# Tuning a nanobody against a Cytophagales DUF2846 protein

The surface this nanobody covers is mostly β-strand, with an adjoining loop and helix, and it mixes hydrophobic side chains with charged ones. It belongs to a DUF2846 domain-containing protein from Cytophagales, and the sequence may represent just one domain.

Target: MKAHVFLPALLLGRWAEVPPPLQDAPAHLVIYRQREFNGSAYAIRINGQKLGVLLPNRYLQLDLPPGRVKVESVRDYFSEKQTVQLEAQPGRTYYFKAVEDIDFLTRTLLLAPVSEAQGQRELQGIKPAPASRSAR

Starting nanobody: QVQLVESGGGLVQPGGSLRLSCAASRSIAGIYPTGWYRQAPGKERESVASHLRFGFTNYADSVKGRFTISRDNAKNTVYLQMNSLKPEDTAVYYCTTFDVNSRRRSWGQGTQVTVSS

All structures and binding outcomes here are computed, not measured. Numbering runs sequentially along each chain rather than following an antibody scheme. Mutations are always in the binder, and each variant is built on and compared with the working design, the best one so far.

## 1. P33E, F54V, R103K

With P33E, F54V and R103K, the variant ranks far lower than the start. No reliable complex emerges, so only the old contacts are known. P33 (CDR1) rests on target L110, F54 (CDR2) covers target P113, V114 and S115, and R103 (CDR3) forms a salt bridge with target E36. A charge beside leucine or a smaller side chain at 54 could each be costly.

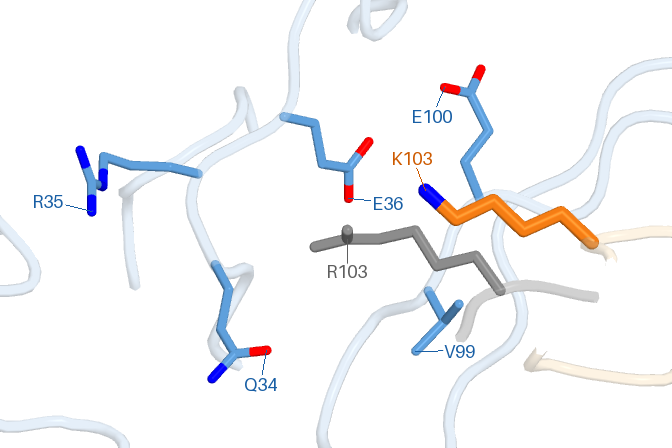
R103K near target E36 and V99, with the old side chain gray, the new one orange and target residues blue. Only one of the repeated predictions is pictured each time, with dashes for its possible hydrogen bonds; the text counts only contacts that most of the models share.

## 2. P33W, R53P, F98V, R103Q

Predicted affinity decreases with P33W, R53P, F98V and R103Q. W33 still meets target L110, and P53 in CDR2 settles against target P113. In CDR3, however, the smaller V98 keeps target L110 while losing V99 and D101, and neutral Q103 gives up the salt bridge. New contacts elsewhere, with target A112 and Q118, apparently do not compensate.

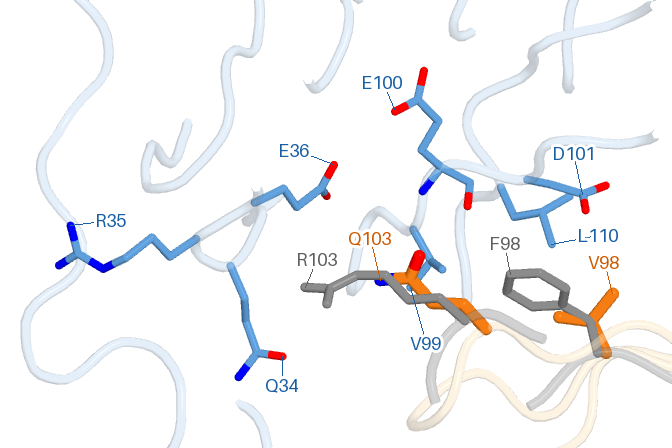
R103Q and F98V beside target E36, V99, D101 and L110.

## 3. I31N, R103G

I31N with R103G ranks far higher and becomes the working design. In CDR1, I31 has no steady contact, while N31 brushes target P113 and Q118. G103 abandons the salt bridge to target E36, and binder V100 shifts from target V99 to A112. Glycine may let CDR3 settle more comfortably, but the contacts do not explain so large a gain, and neither mutation is tested alone.

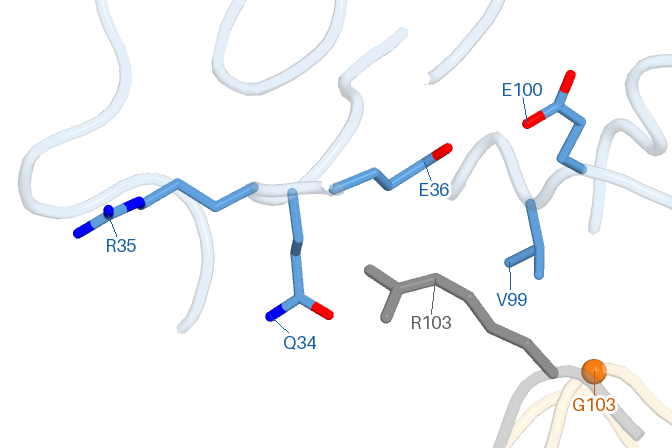
R103G near target E36, V99 and E100.

## 4. L52M, F54N, F98Y, G103N

Combining L52M, F54N, F98Y and G103N ranks far worse, and the binder cannot be placed reliably. L52 (CDR2), F54 and F98 supply hydrophobic contact around target V84, P113 and L110. Adding polar groups at 54 and 98 plausibly suits that surface poorly.

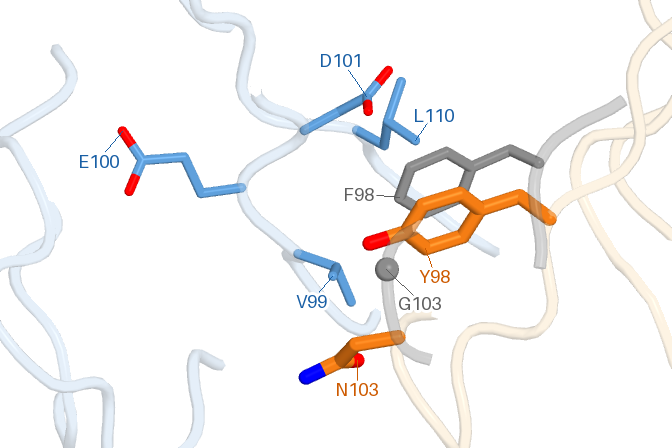
F98Y and G103N beside target V99, E100, D101 and L110.

## 5. F56W, N58Y, Y59L

The CDR2 mutations F56W, N58Y and Y59L sharply decrease predicted affinity. In the working design, F56 nestles among target L86, Y94, F96 and P113, N58 hydrogen-bonds to the backbone of target Q85, and Y59 has no steady contact. Larger rings at 56 and 58 may crowd the site, though there is no trustworthy structure to check.

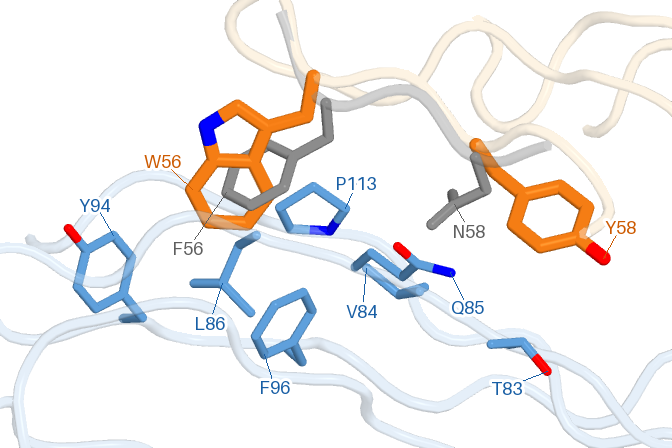
F56W and N58Y near target Q85, L86, Y94, F96 and P113.

## 6. R53N, F98W, V100I

The variant carrying R53N, F98W and V100I ranks lower. N53 only grazes the target, as R53 does. Despite its size, W98 retains target L110 but loses V99 and D101, just as valine did, which suggests that shape matters here. I100 in CDR3 keeps target A112 but no longer leans on K97.

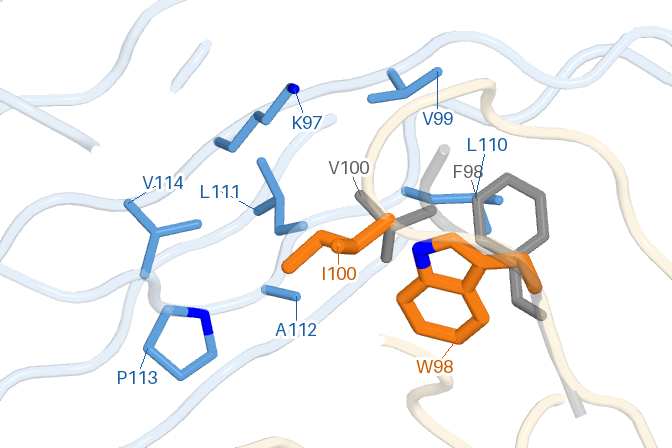
V100I and F98W among target K97, V99, L110 and A112.

## 7. N58V, V100I

Pairing N58V with V100I ranks far worse. Valine's side chain cannot make the hydrogen bond from N58 to the target backbone, and isoleucine adds bulk beside target K97 and A112. The predicted complex is too uncertain to show whether either matters.

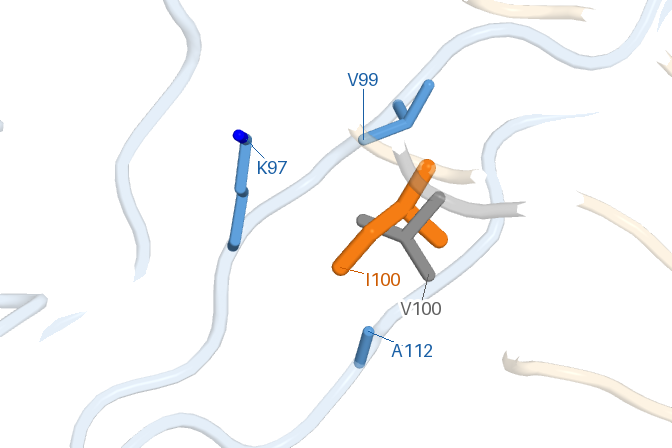
V100I beside target K97, V99 and A112.

## 8. G30D, V100I

Predicted affinity decreases steeply with G30D and V100I. Position 30 in CDR1 has no steady contact before or after. I100 holds target A112 but loses its packing against K97. Binder N101 gains a hydrogen bond to target K97, while binder N58 loses its bond to the Q85 backbone. These modest shifts hardly account for the drop.

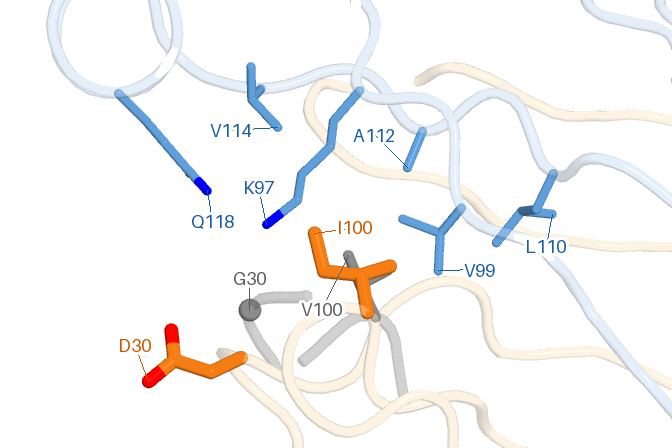
V100I and G30D with target K97, A112, V114 and Q118.

## 9. G30D, N58V

G30D plus N58V also ranks far lower, with no dependable binding geometry. The pair replaces a flexible glycine and removes a hydrogen-bonding side chain. Every pairing of G30D, N58V and V100I has now fared badly on this working design, but none of the mutations has been tried alone.

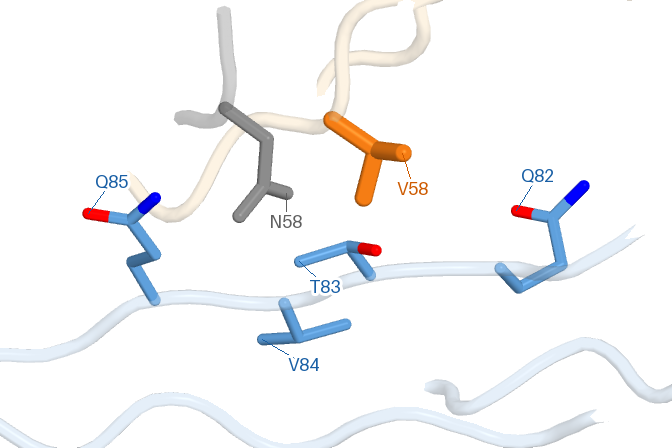
N58V next to target T83, V84 and Q85.

## 10. Y32F, R53G, V100I

Together, Y32F, R53G and V100I rank better and are carried forward. Position 32 in CDR1 makes no steady contact either way, and G53 only skims target P113. This time I100 lies against both target K97 and A112. Binder N101 hydrogen-bonds to target K97, while binder N58 releases the Q85 backbone. The mutations at 32 and 53 may help the loops accommodate isoleucine.

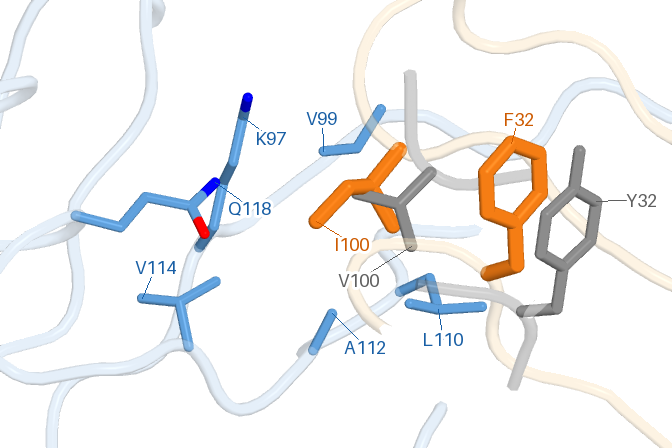
V100I and Y32F with target K97, V99, L110 and A112.

## 11. F56Y, G103E

Introducing F56Y and G103E decreases predicted affinity. Y56 keeps most of the hydrophobic cluster but loses target Y94. E103 touches target V99, bringing a negative charge toward an acidic stretch. Elsewhere, binder I100 and N101 let go of target K97, and binder N31 loses a hydrogen bond it makes to target Q118 in the working design.

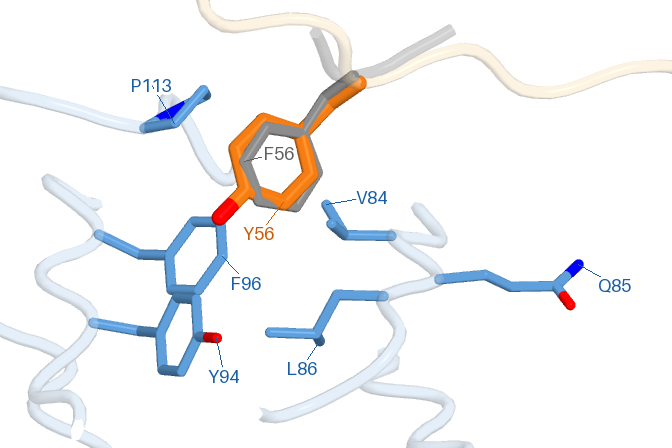
F56Y among target V84, L86, Y94, F96 and P113.

## 12. L52S, F54W, G103S, R105S

The set L52S, F54W, G103S and R105S ranks far worse and yields no credible complex. Serine shortens the hydrophobic side chain that position 52 places on target P113, and it removes the salt bridge from R105 (CDR3) to target D101. Either loss could contribute, as could the extra bulk at 54.

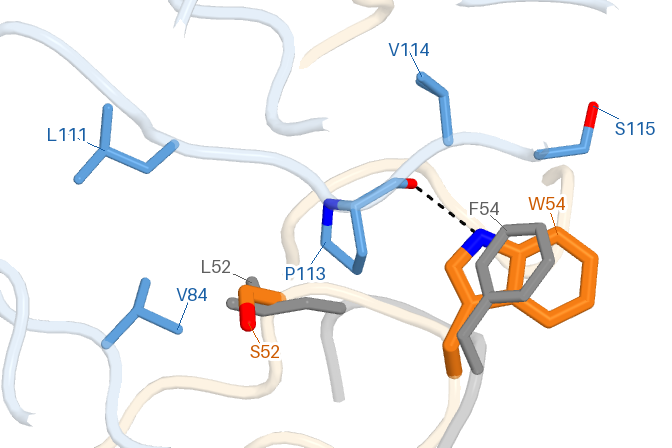
F54W and L52S near target V84, P113, V114 and S115.

## 13. P33K, F54H, N101E

With P33K, F54H and N101E, the design ranks lower. K33 adds contact with target A112 and a hydrogen bond to the target P113 backbone, and H54 covers the same residues as F54. Binder E101 in CDR3 forms a salt bridge with target K97 but also sits near target E122. That repulsion, or histidine's greater polarity, may outweigh the gains.

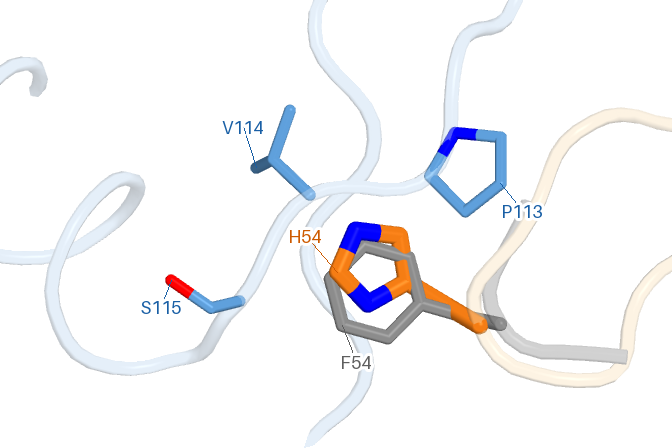
F54H against target P113, V114 and S115.

## 14. P33L, G53E, T57I, F98R

Predicted affinity decreases greatly with P33L, G53E, T57I and F98R, and the binder's position becomes uncertain. T57 in CDR2 has no steady contact to lose, but P33 and F98 both rest on target L110. Arginine might pair with target D101, yet it is probably a poor substitute for a ring lying across valine and leucine.

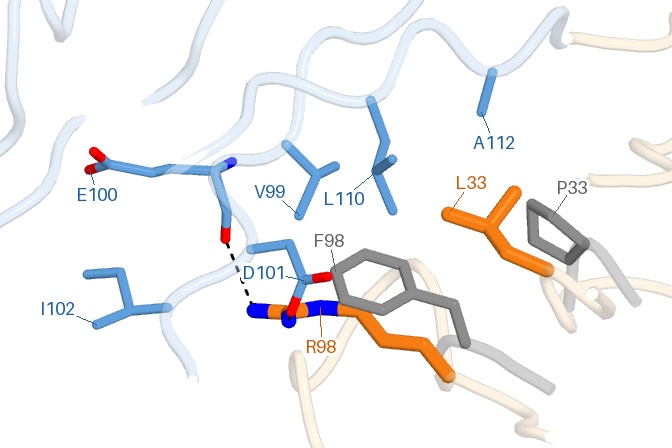
F98R and P33L near target V99, D101 and L110.

## 15. N31I, G53R, I100V, G103R

The reversions N31I, G53R, I100V and G103R rank far lower. I31 cannot hydrogen-bond to target Q118, R53 only grazes the surface, and V100 trades target K97 for V99. R103 hydrogen-bonds to the backbone of target E100, without rescuing the variant. Only F32 still differs from the start, so it is not enough to preserve the gains.

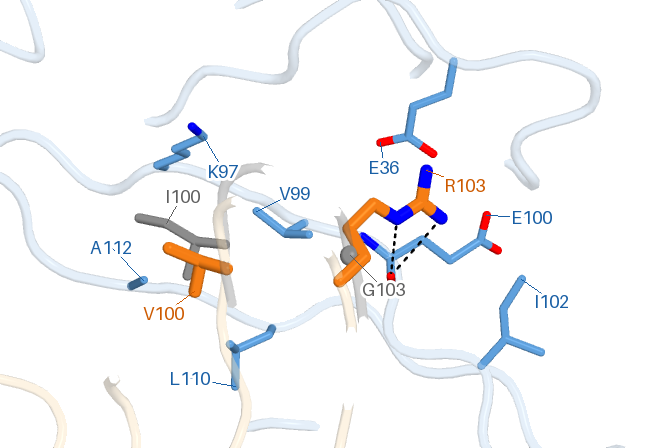
I100V and G103R with target K97, V99, E100 and A112.

## 16. F56V, N58T, R105H

Making F56V, N58T and R105H gives a worse rank. V56 reaches only target P113, leaving V84, L86, Y94 and F96. T58 touches target V84 in place of the hydrogen bond N58 now makes to the target T83 backbone. H105 swaps the salt bridge with target D101 for a hydrogen bond and packing. Losing the ring at 56 is a plausible cause.

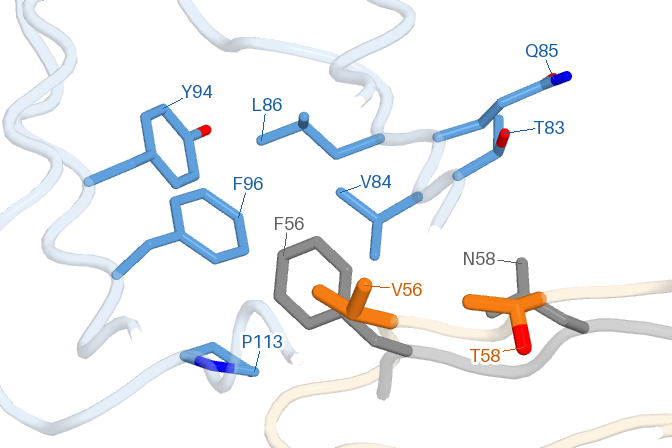
F56V and N58T beside target T83, V84, L86, F96 and P113.

## 17. A29G, G30D, F54M, N58V

Predicted affinity increases with A29G, G30D, F54M and N58V, making this the working design. CDR1 positions 29 and 30 still have no steady contact. Flexible, hydrophobic M54 covers target P113, V114 and S115 as F54 did, and V58 just brushes target T83. The contacts leave the gain unexplained. G30D and N58V ranked far lower together in variant 9, so their effect appears to depend on the surrounding sequence.

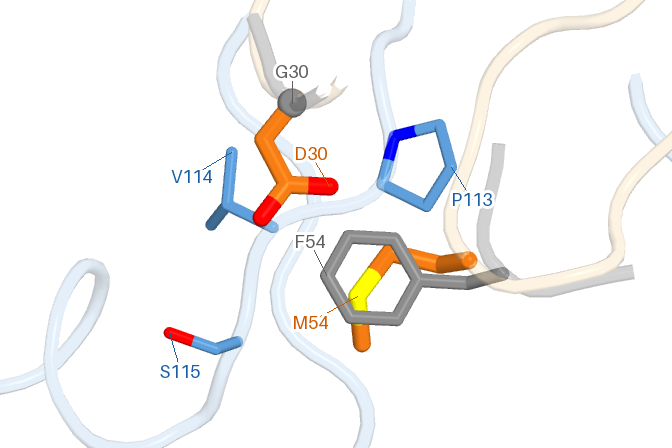
F54M and G30D with target P113, V114 and S115.

## 18. G53K, N101V

G53K with N101V ranks far worse, and no convincing complex forms in the prediction. Lysine puts a long, charged side chain near target P113, while valine cannot make the hydrogen bond from binder N101 to target K97. Their effects cannot be separated.

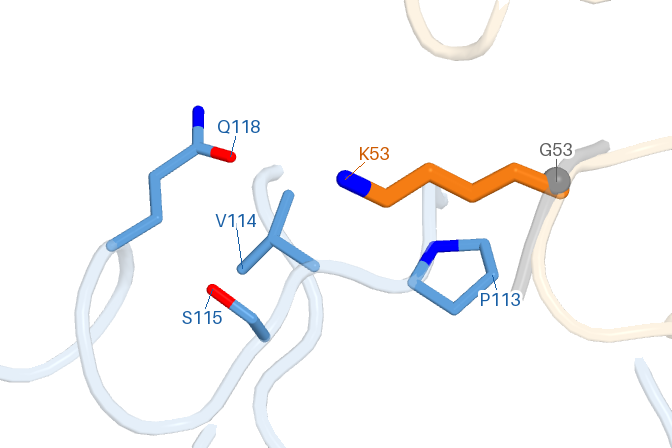
G53K near target P113, V114, S115 and Q118.

## What this target wants from a binder

Variant 17 is the overall best, ranking far higher than the start with a confidently predicted interface. It carries A29G, G30D, I31N, Y32F, R53G, F54M, N58V, V100I and R103G.

Final nanobody: QVQLVESGGGLVQPGGSLRLSCAASRSIGDNFPTGWYRQAPGKERESVASHLGMGFTVYADSVKGRFTISRDNAKNTVYLQMNSLKPEDTAVYYCTTFDINSGRRSWGQGTQVTVSS

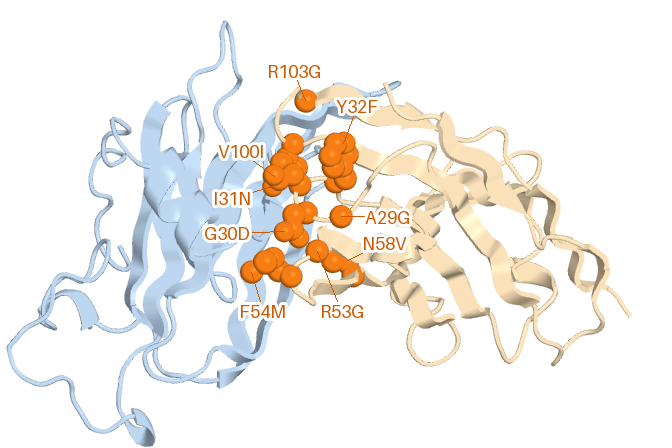
The final complex, with the target pale blue, the binder pale orange and side chains that differ from the start as orange spheres.

The predictions favor well-fitted hydrophobic side chains at the center. In CDR2, L52 covers target V84 and P113, M54 follows target P113 to S115, and F56 sits among target V84, L86, F96 and P113. In CDR3, F98 spans target V99, D101 and L110, and I100 lies against target K97 and A112.

Around that center, they favor neutral amides and selected positive charges. Binder N31 and N101 hydrogen-bond to target Q118 and K97, respectively. Binder R105 pairs with target D101, while framework R45 forms a salt bridge with target D103 and framework W107 rests against it. Glycine is preferred at binder positions 53 and 103, perhaps for loop freedom.

The predictions argue against replacing F56 or F98, making binder positions 52 or 54 polar, or adding acidic residues at binder positions 101 or 103. Every variant changes several residues, so these preferences are inferred from combinations, and a mutation that ranks poorly in one background can belong to a better design in another.